The target is the gas vesicle protein GvpU.

Target sequence: MDDLLMTYVKAANQHGFSLDITLNINGALVTGTTVSAQKYLDSASQSFEGGNDVSKQISEKLSEASQNAEDQNQEDVSYIHLKNAQVYNGDSSPTPAEGQFFWRGRMDQVDGFFLGRIASE

Starting binder sequence: DNNVIRLFLLEGDRWVFIAQVPADAPVTDADIAELARAARATLRAQGMNISRTYRVRYADGRIVDRQ

A model of the two together, with the target as the first chain:
């Protein structure tokens, strides 16, 4: 486990720090801004609000998970969560090309990283 | 946005924005120092000439430089 990457994940989860980072995962680059697991789950919950019955159930479960993460002092260090994420897969264009997207990934899948993000123009 | 604490590292003569946190978060000077140290190590490994000095800008506009 990378001690530097763990520091950034813990800073986000424990204190709410956000910082720009780019991760190398199995040959792809995932670029974005760190967020806490709680904020990720809360934001994901909000994206399902006002939908059909299935979306409503998902929103309620995600909101419940967000509360549980807060109550447990955010000890989940198995995942890194990003906002405004984009994925570069060997092409010059990222996925998604536009928009603000939340992303989560397993820390044990990160092959490398650097601070800073790849800006999409 | 305006109610945040911002952390910068010094690359040569230029301050590089690193991270921010809500001003009302329970964060200590030691927590900020730990993050600054980690970011300095990471950026130096990336080949950047990062000094030991880091800068904290508080929500009220106060600026504190430390090493």
């Amino acid at each position: 486990m990378d001690d530097l990457l763990m520091t950034y994940v813990k800073a986000a989860n424990q204190h709410g720090f956000s910082l720009d980072i780019t991760l190398n995962i199995n040959g792809a680059l995932v670029t974005g801004t760190t967020v806490s697991a709680q904020k990720y789950l809360d934001s994901a919950s909000q994206s399902f609000e006002g939908g059909n019955d299935v979306s409503k159930q998902i929103s309620e479960k995600l909101s419940e998970a967000s509360q549980n993460a807060e109550d447990q002092n955010q000890e989940d260090v198995s995942y890194i969560h990003l906002k405004n994420a984009q994925v570069y897969n060997g092409d010059s264009s990222p996925t998604p090309a536009e928009g603000q997207f939340f992303w989560r990934g397993r820390m044990d899948q990160v092959d490398g990283f650097f601070l800073g993000r790849i800006a999409s123009e | 946005d305006n109610n945040v604490i911002r952390l910068f590292l010094l690359e040569g003569d230029r301050w590089v924005f690193i991270a921010q946190v809500p001003a009302d978060a329970p964060v200590t000077d030691a927590d900020i120092a730990e993050l600054a140290r980690a970011a300095r190590a990471t950026l130096r490994a990336q080949g950047m000439n990062i000094s030991r000095t880091y800068r904290v800008r508080y929500a009220d506009g106060r600026i504190v430089d430390r090493q």

All structures and binding changes described here are computed predictions rather than laboratory measurements.

## Trial 1: A30E, A41E

Two substitutions in the binder's first helix, A30E and A41E, are predicted to boost binding over the starting design. Position 30 makes no lasting target contact before or after, and Glu41 rests against target Leu4 as the alanine did. The longer side chain may cover the leucine better, but the contacts do not explain the gain. Both substitutions are carried forward in the running best.

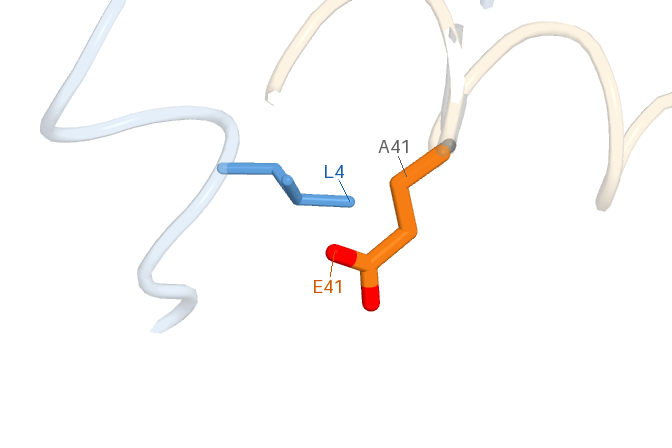
A41E beside target Leu4, with the old side chain in gray, the new one in orange and the target in blue. The close-ups each come from a single predicted structure, whose polar contacts are dashed; the discussion ignores those that don't recur across predictions.

## Trial 2: I18M, P22Q, I32Y, Q46F

I18M and P22Q in the second strand, with I32Y and Q46F in the helix, are strongly disfavored by the calculation, and the binder can no longer be placed reliably. Of the residues replaced, only Gln46 is firmly engaged, lying against target Phe114 and hydrogen bonding to the backbone of target Leu115. Phenylalanine cannot form that bond, which may contribute.

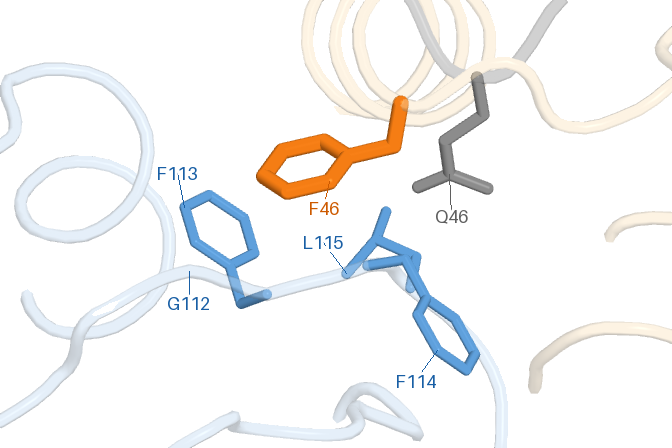
Q46F with target Gly112, Phe113, Phe114 and Leu115.

## Trial 3: A39L, Q46W

With A39L and Q46W in the helix, the modelled interaction gets much weaker. Leu39 adds packing against target Tyr8 and Leu115, Trp46 covers target Phe114 and Leu115, and binder Ile32 settles against target Phe17. The hydrogen bond from position 46 disappears, however, and the extra nonpolar contact apparently cannot compensate.

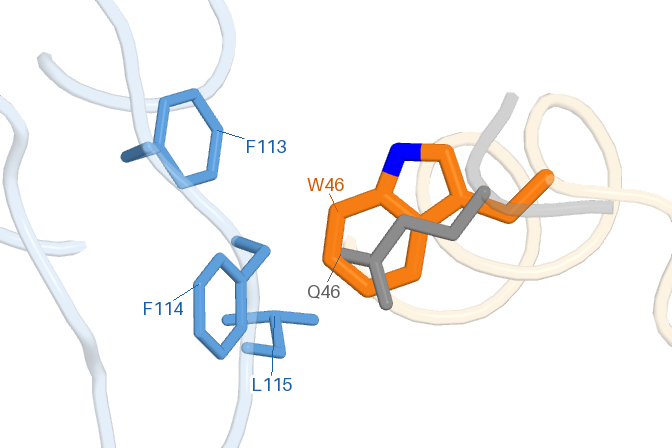
Q46W with target Phe113, Phe114 and Leu115.

## Trial 4: V27M, T42L, Q46E, D60I

The loop substitutions V27M and D60I, together with T42L and Q46E in the helix, are predicted to diminish binding greatly. No dependable complex emerges, so any explanation is tentative. Leucine lacks the hydroxyl with which Thr42 bonds to target Tyr8, and glutamate, unlike Gln46, cannot donate a side-chain hydrogen bond to the target backbone.

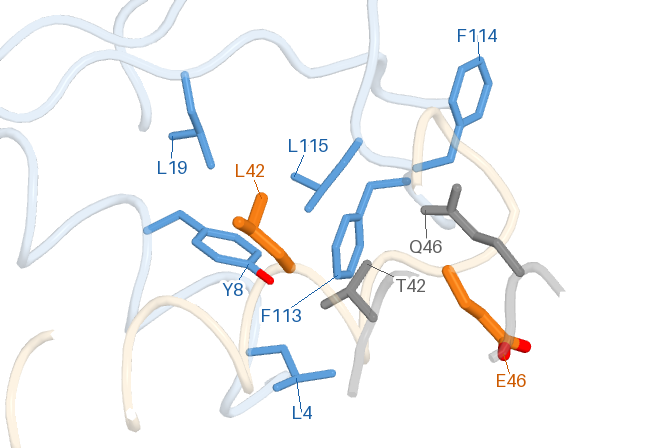
T42L and Q46E laid onto the earlier design's pose, with target Leu4, Tyr8, Leu19 and Phe113 to Leu115.

## Trial 5: Q20Y, A25S, L43F, Q46L

The calculation heavily disfavors the combination of Q20Y, A25S, L43F and Q46L. New hydrogen bonds link Tyr20 in the strand to target Lys83, and Ser25 in the loop to the backbone of target His15, while Phe43 stays against target Leu115. Leu46 loses the bond to the target backbone and only grazes target Phe114, a loss that may outweigh those additions.

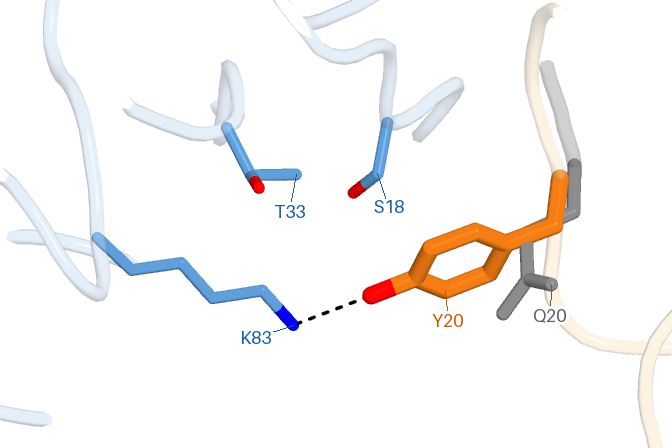
Q20Y with target Ser18, Thr33 and Lys83.

## Trial 6: D31S, L35I, E41R, L43F

When the helix receives D31S, L35I, E41R and L43F, the modelled interaction gets weaker. Binder positions 31, 41 and 43 keep their partners, whereas Ile35 exchanges target Tyr8 for Ala11 and retains Phe17. These modest shifts explain little, although the removal of negative charge at 31 and 41 could play a part.

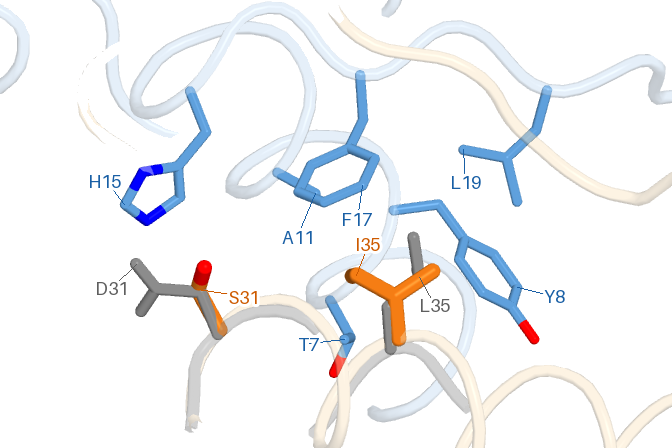
L35I and D31S with target residues including Tyr8, Ala11, His15 and Phe17.

## Trial 7: A19G, P26N, V27I, D31E

A19G in the strand, P26N and V27I in the loop, and D31E in the helix are together favored by the calculation. Glu31 keeps the aspartate's packing against target His15 and adds a hydrogen bond to it, plausibly because the extra methylene extends the carboxylate's reach. Asn26 preserves a backbone bond to the same histidine, and Ile27 stays against it while leaving target Phe17. Gly19, like the alanine, has only marginal contact.

Elsewhere, binder Pro22 replaces Val21 against target Gly16, binder Glu34 meets target Thr7, and binder Leu35 moves from target Tyr8 to Ala11. No substitution can be credited alone, and all four join the running best.

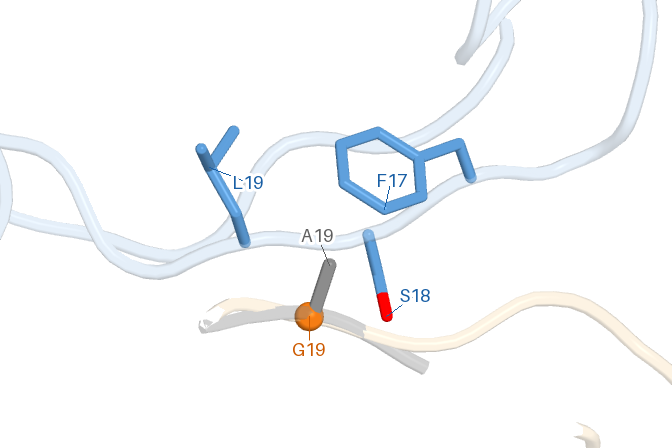
A19G with target Phe17, Ser18 and Leu19.

## Trial 8: I27M, T42L

I27M in the loop and T42L in the helix are predicted to diminish binding. Met27 remains on target His15, and Leu42 touches target Leu4 as well as Phe113 and Leu115. Target Tyr8, however, loses its hydrogen bonds to binder position 42 and the Ala38 backbone, which suggests that its hydroxyl needs polar partners within this nonpolar patch.

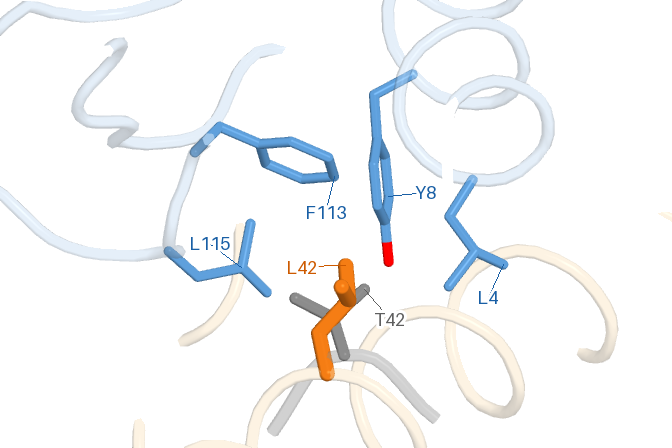
T42L with target Leu4, Tyr8, Phe113 and Leu115.

## Trial 9: A38I, A39G, E41D, L43A

The helix substitutions A38I, A39G, E41D and L43A make the modelled interaction far weaker. Ile38 reaches target Leu4, but the shorter Asp41 and Ala43 let go of target Leu4 and Leu115, respectively, and binder Glu31 loses its bond to target His15. Glycine and aspartate may also destabilize the helix.

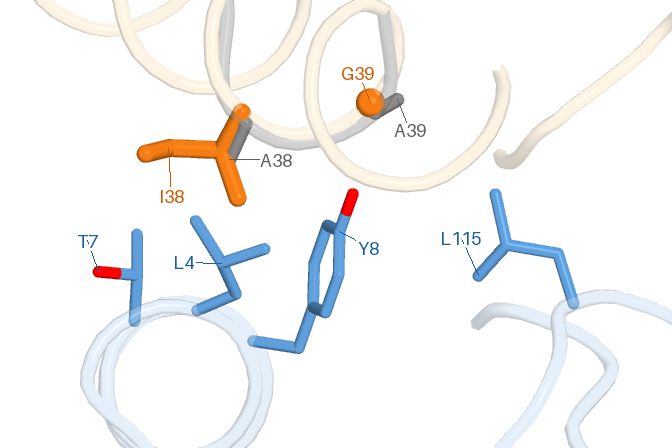
A38I and A39G with target Leu4, Thr7, Tyr8 and Leu115.

## Trial 10: Q20R, L35Y

Q20R in the strand and L35Y in the helix leave predicted binding essentially unchanged, and neither is kept. Arg20 supplements its backbone pairing with target Ser18 by a further hydrogen bond. Tyr35 spreads beyond target Ala11 and Phe17 to Thr7 and His15, while binder Glu34 loses Thr7. The site seems to accommodate a ring without clear benefit.

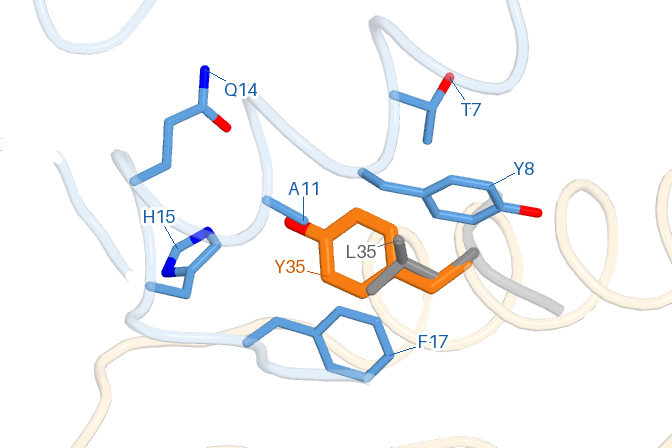
L35Y with target Thr7, Tyr8, Ala11, Gln14, His15 and Phe17.

## Trial 11: I18V, E34I

With I18V in the strand and E34I in the helix, the modelled interaction stays about the same, and the running best stands. Binder position 18 skims target Phe17 through Asp20 either way, and Ile34 loosens the contact with target Thr7. Both positions appear peripheral.

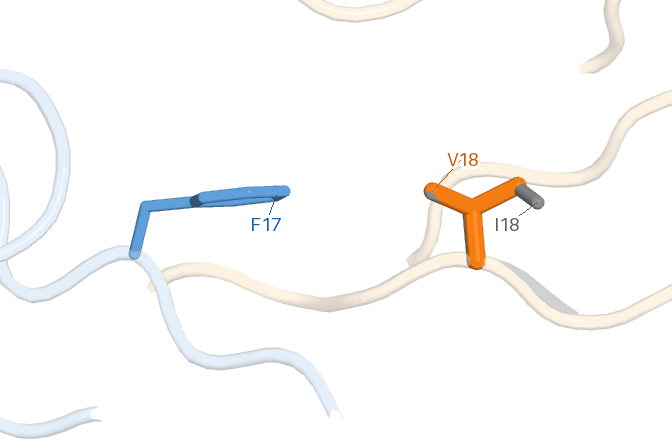
I18V with target Phe17.

## Trial 12: Q20T, I27Y

The pairing of Q20T in the strand with I27Y in the loop is disfavored by the calculation. Thr20 maintains the backbone bond with target Ser18, and Tyr27 still lies against target His15, so the contacts leave the decline unexplained.

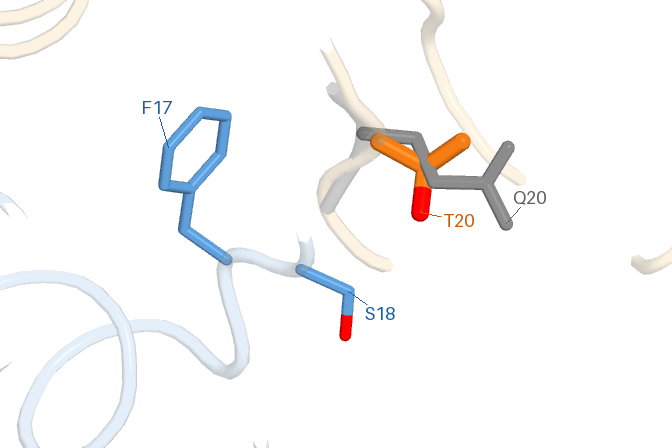
Q20T with target Phe17 and Ser18.

## Trial 13: V21L, A38P, E41K, Q46L

V21L in the strand, with A38P, E41K and Q46L in the helix, is predicted to diminish binding sharply. Leu21 gains target His15, but binder Glu31 loses it, and Lys41 and Leu46 disengage from the target. Pro38 lacks the alanine's backbone bond to target Tyr8, which bonds to binder Leu35 instead. Proline may distort the helix, consistent with losses along its length.

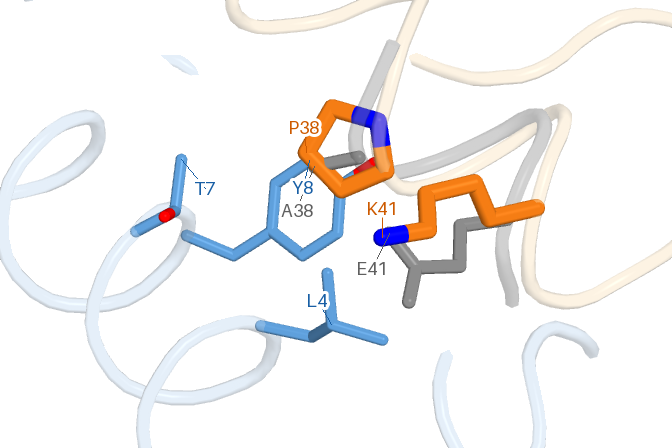
A38P and E41K with target Leu4, Thr7 and Tyr8.

## Trial 14: G19F, A25R, L35M, A38K

After G19F, A25R, L35M and A38K, the modelled interaction gets much weaker. Each new side chain adds packing: Phe19 with target Phe17 and Leu19, Arg25 with target His15, Met35 with target Tyr8, and Lys38 with target Leu4. Yet binder Glu31 and Glu34 no longer pack against target His15 and Thr7, so the added bulk may unseat the helix.

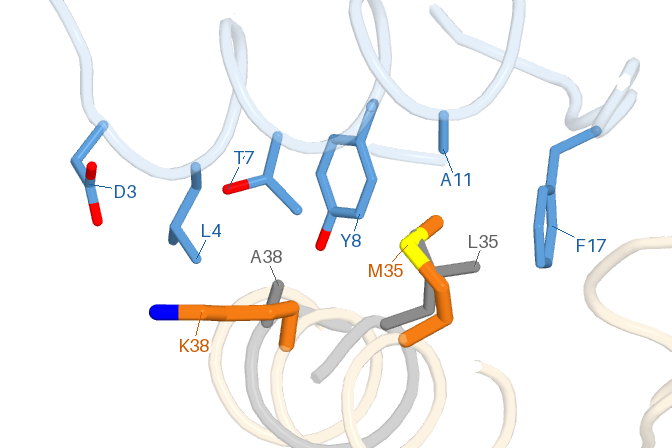
L35M and A38K with target residues including Leu4, Thr7, Tyr8, Ala11 and Phe17.

## Trial 15: E31A, E34R, A39R, E41N

The helix substitutions E31A, E34R, A39R and E41N are strongly disfavored by the calculation, and the binder's placement becomes uncertain. Alanine cannot reproduce the bond from Glu31 to target His15, and arginine at 39 would probably force a large, charged group against target Tyr8.

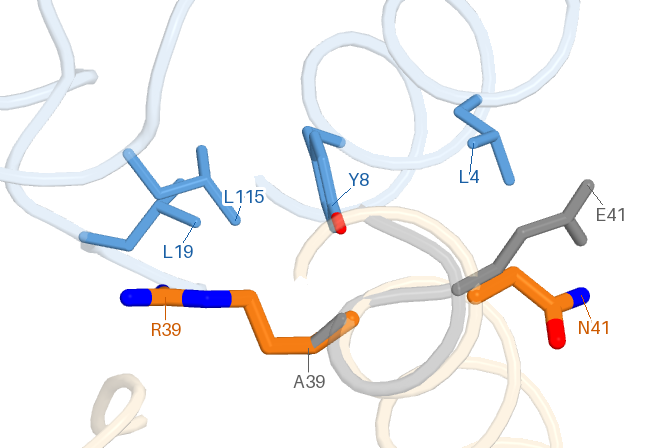
A39R and E41N with target Leu4, Tyr8, Leu19 and Leu115.

## Trial 16: E31I, L35R

E31I and L35R, both in the helix, are predicted to diminish binding greatly, again without a well-defined complex. Isoleucine offers target His15 no side-chain hydrogen bond, while arginine would bring charge to the nonpolar surface of target Ala11 and Phe17. Either could be responsible.

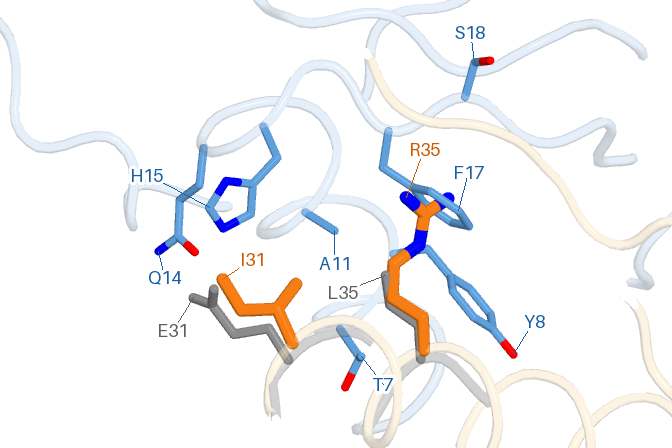
L35R and E31I laid onto the earlier design's pose, with target residues including Ala11, His15 and Phe17.

## Trial 17: G19A, Q20E

With G19A and Q20E in the strand, the modelled interaction gets weaker. Backbone pairing with target Ser18 persists, but several contacts return to their starting arrangement, and binder Thr42 loses target Phe113. The restored methyl group may shift the binder, although its effect cannot be separated from that of the new charge.

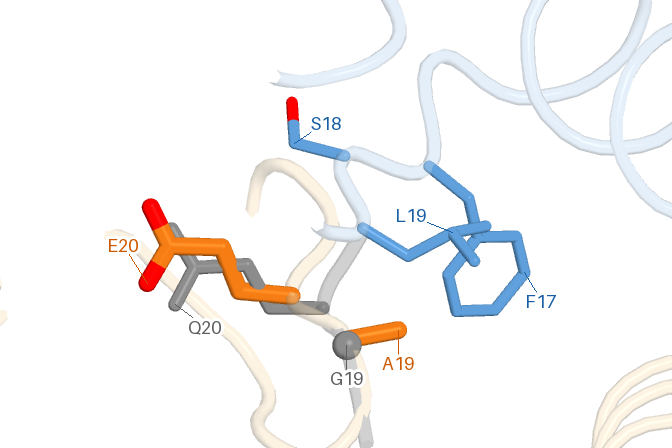
Q20E and G19A with target Phe17, Ser18 and Leu19.

## Trial 18: I27S, A38V

I27S in the loop and A38V in the helix are heavily disfavored by the calculation. Ser27 scarcely reaches target His15. Val38 adds contact with target Leu4, but binder Glu34 parts from target Thr7. Reduced cover for the histidine and crowding between the helices are both plausible causes.

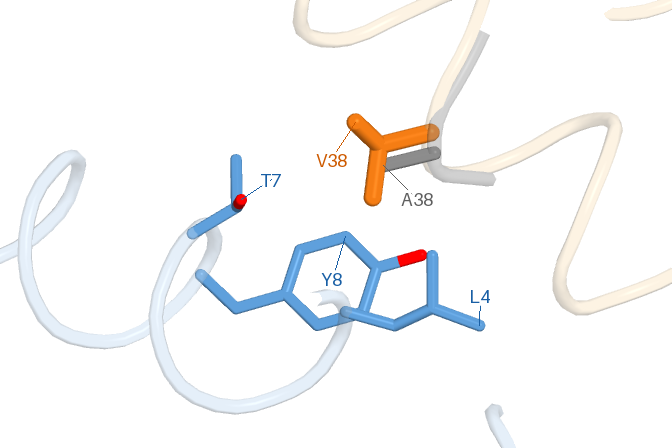
A38V with target Leu4, Thr7 and Tyr8.

## The final design and the target's preferences

The overall best is the design from trial 7, which carries A19G, P26N, V27I, A30E, D31E and A41E. It is predicted to bind far better than the starting design, and its interface is modelled with confidence.

Final binder sequence: DNNVIRLFLLEGDRWVFIGQVPADANITDEEIAELARAARETLRAQGMNISRTYRVRYADGRIVDRQ

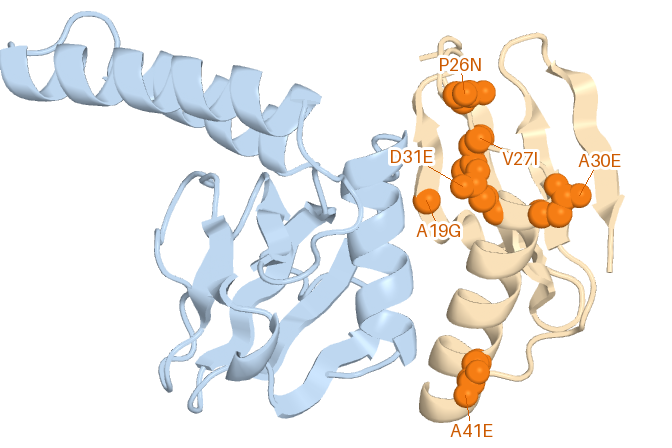
The final complex, with the target in pale blue, the binder in pale orange and side chains that differ from the start as orange spheres.

The predictions favor a binder that pairs its backbone at position 20 with target Ser18 and surrounds target His15 with a glutamate at 31, an aliphatic side chain such as isoleucine at 27 and the backbone of 26. Along the helix, they favor a hydrophobic residue at 35 for target Ala11 and Phe17, alanines at 38 and 39 and a hydrogen-bonding threonine at 42 for target Tyr8, glutamate at 41 beside target Leu4, leucine at 43 for target Leu115, and glutamine at 46 for the target backbone there.

They disfavor bulk at 38 or 39, positive charge at 35, and loss of the hydrogen bonds at 31, 42 or 46, although these preferences are inferred from substitutions made in groups. Against GvpU, a close fit with well-placed polar groups is predicted to serve better than larger side chains that merely add contact.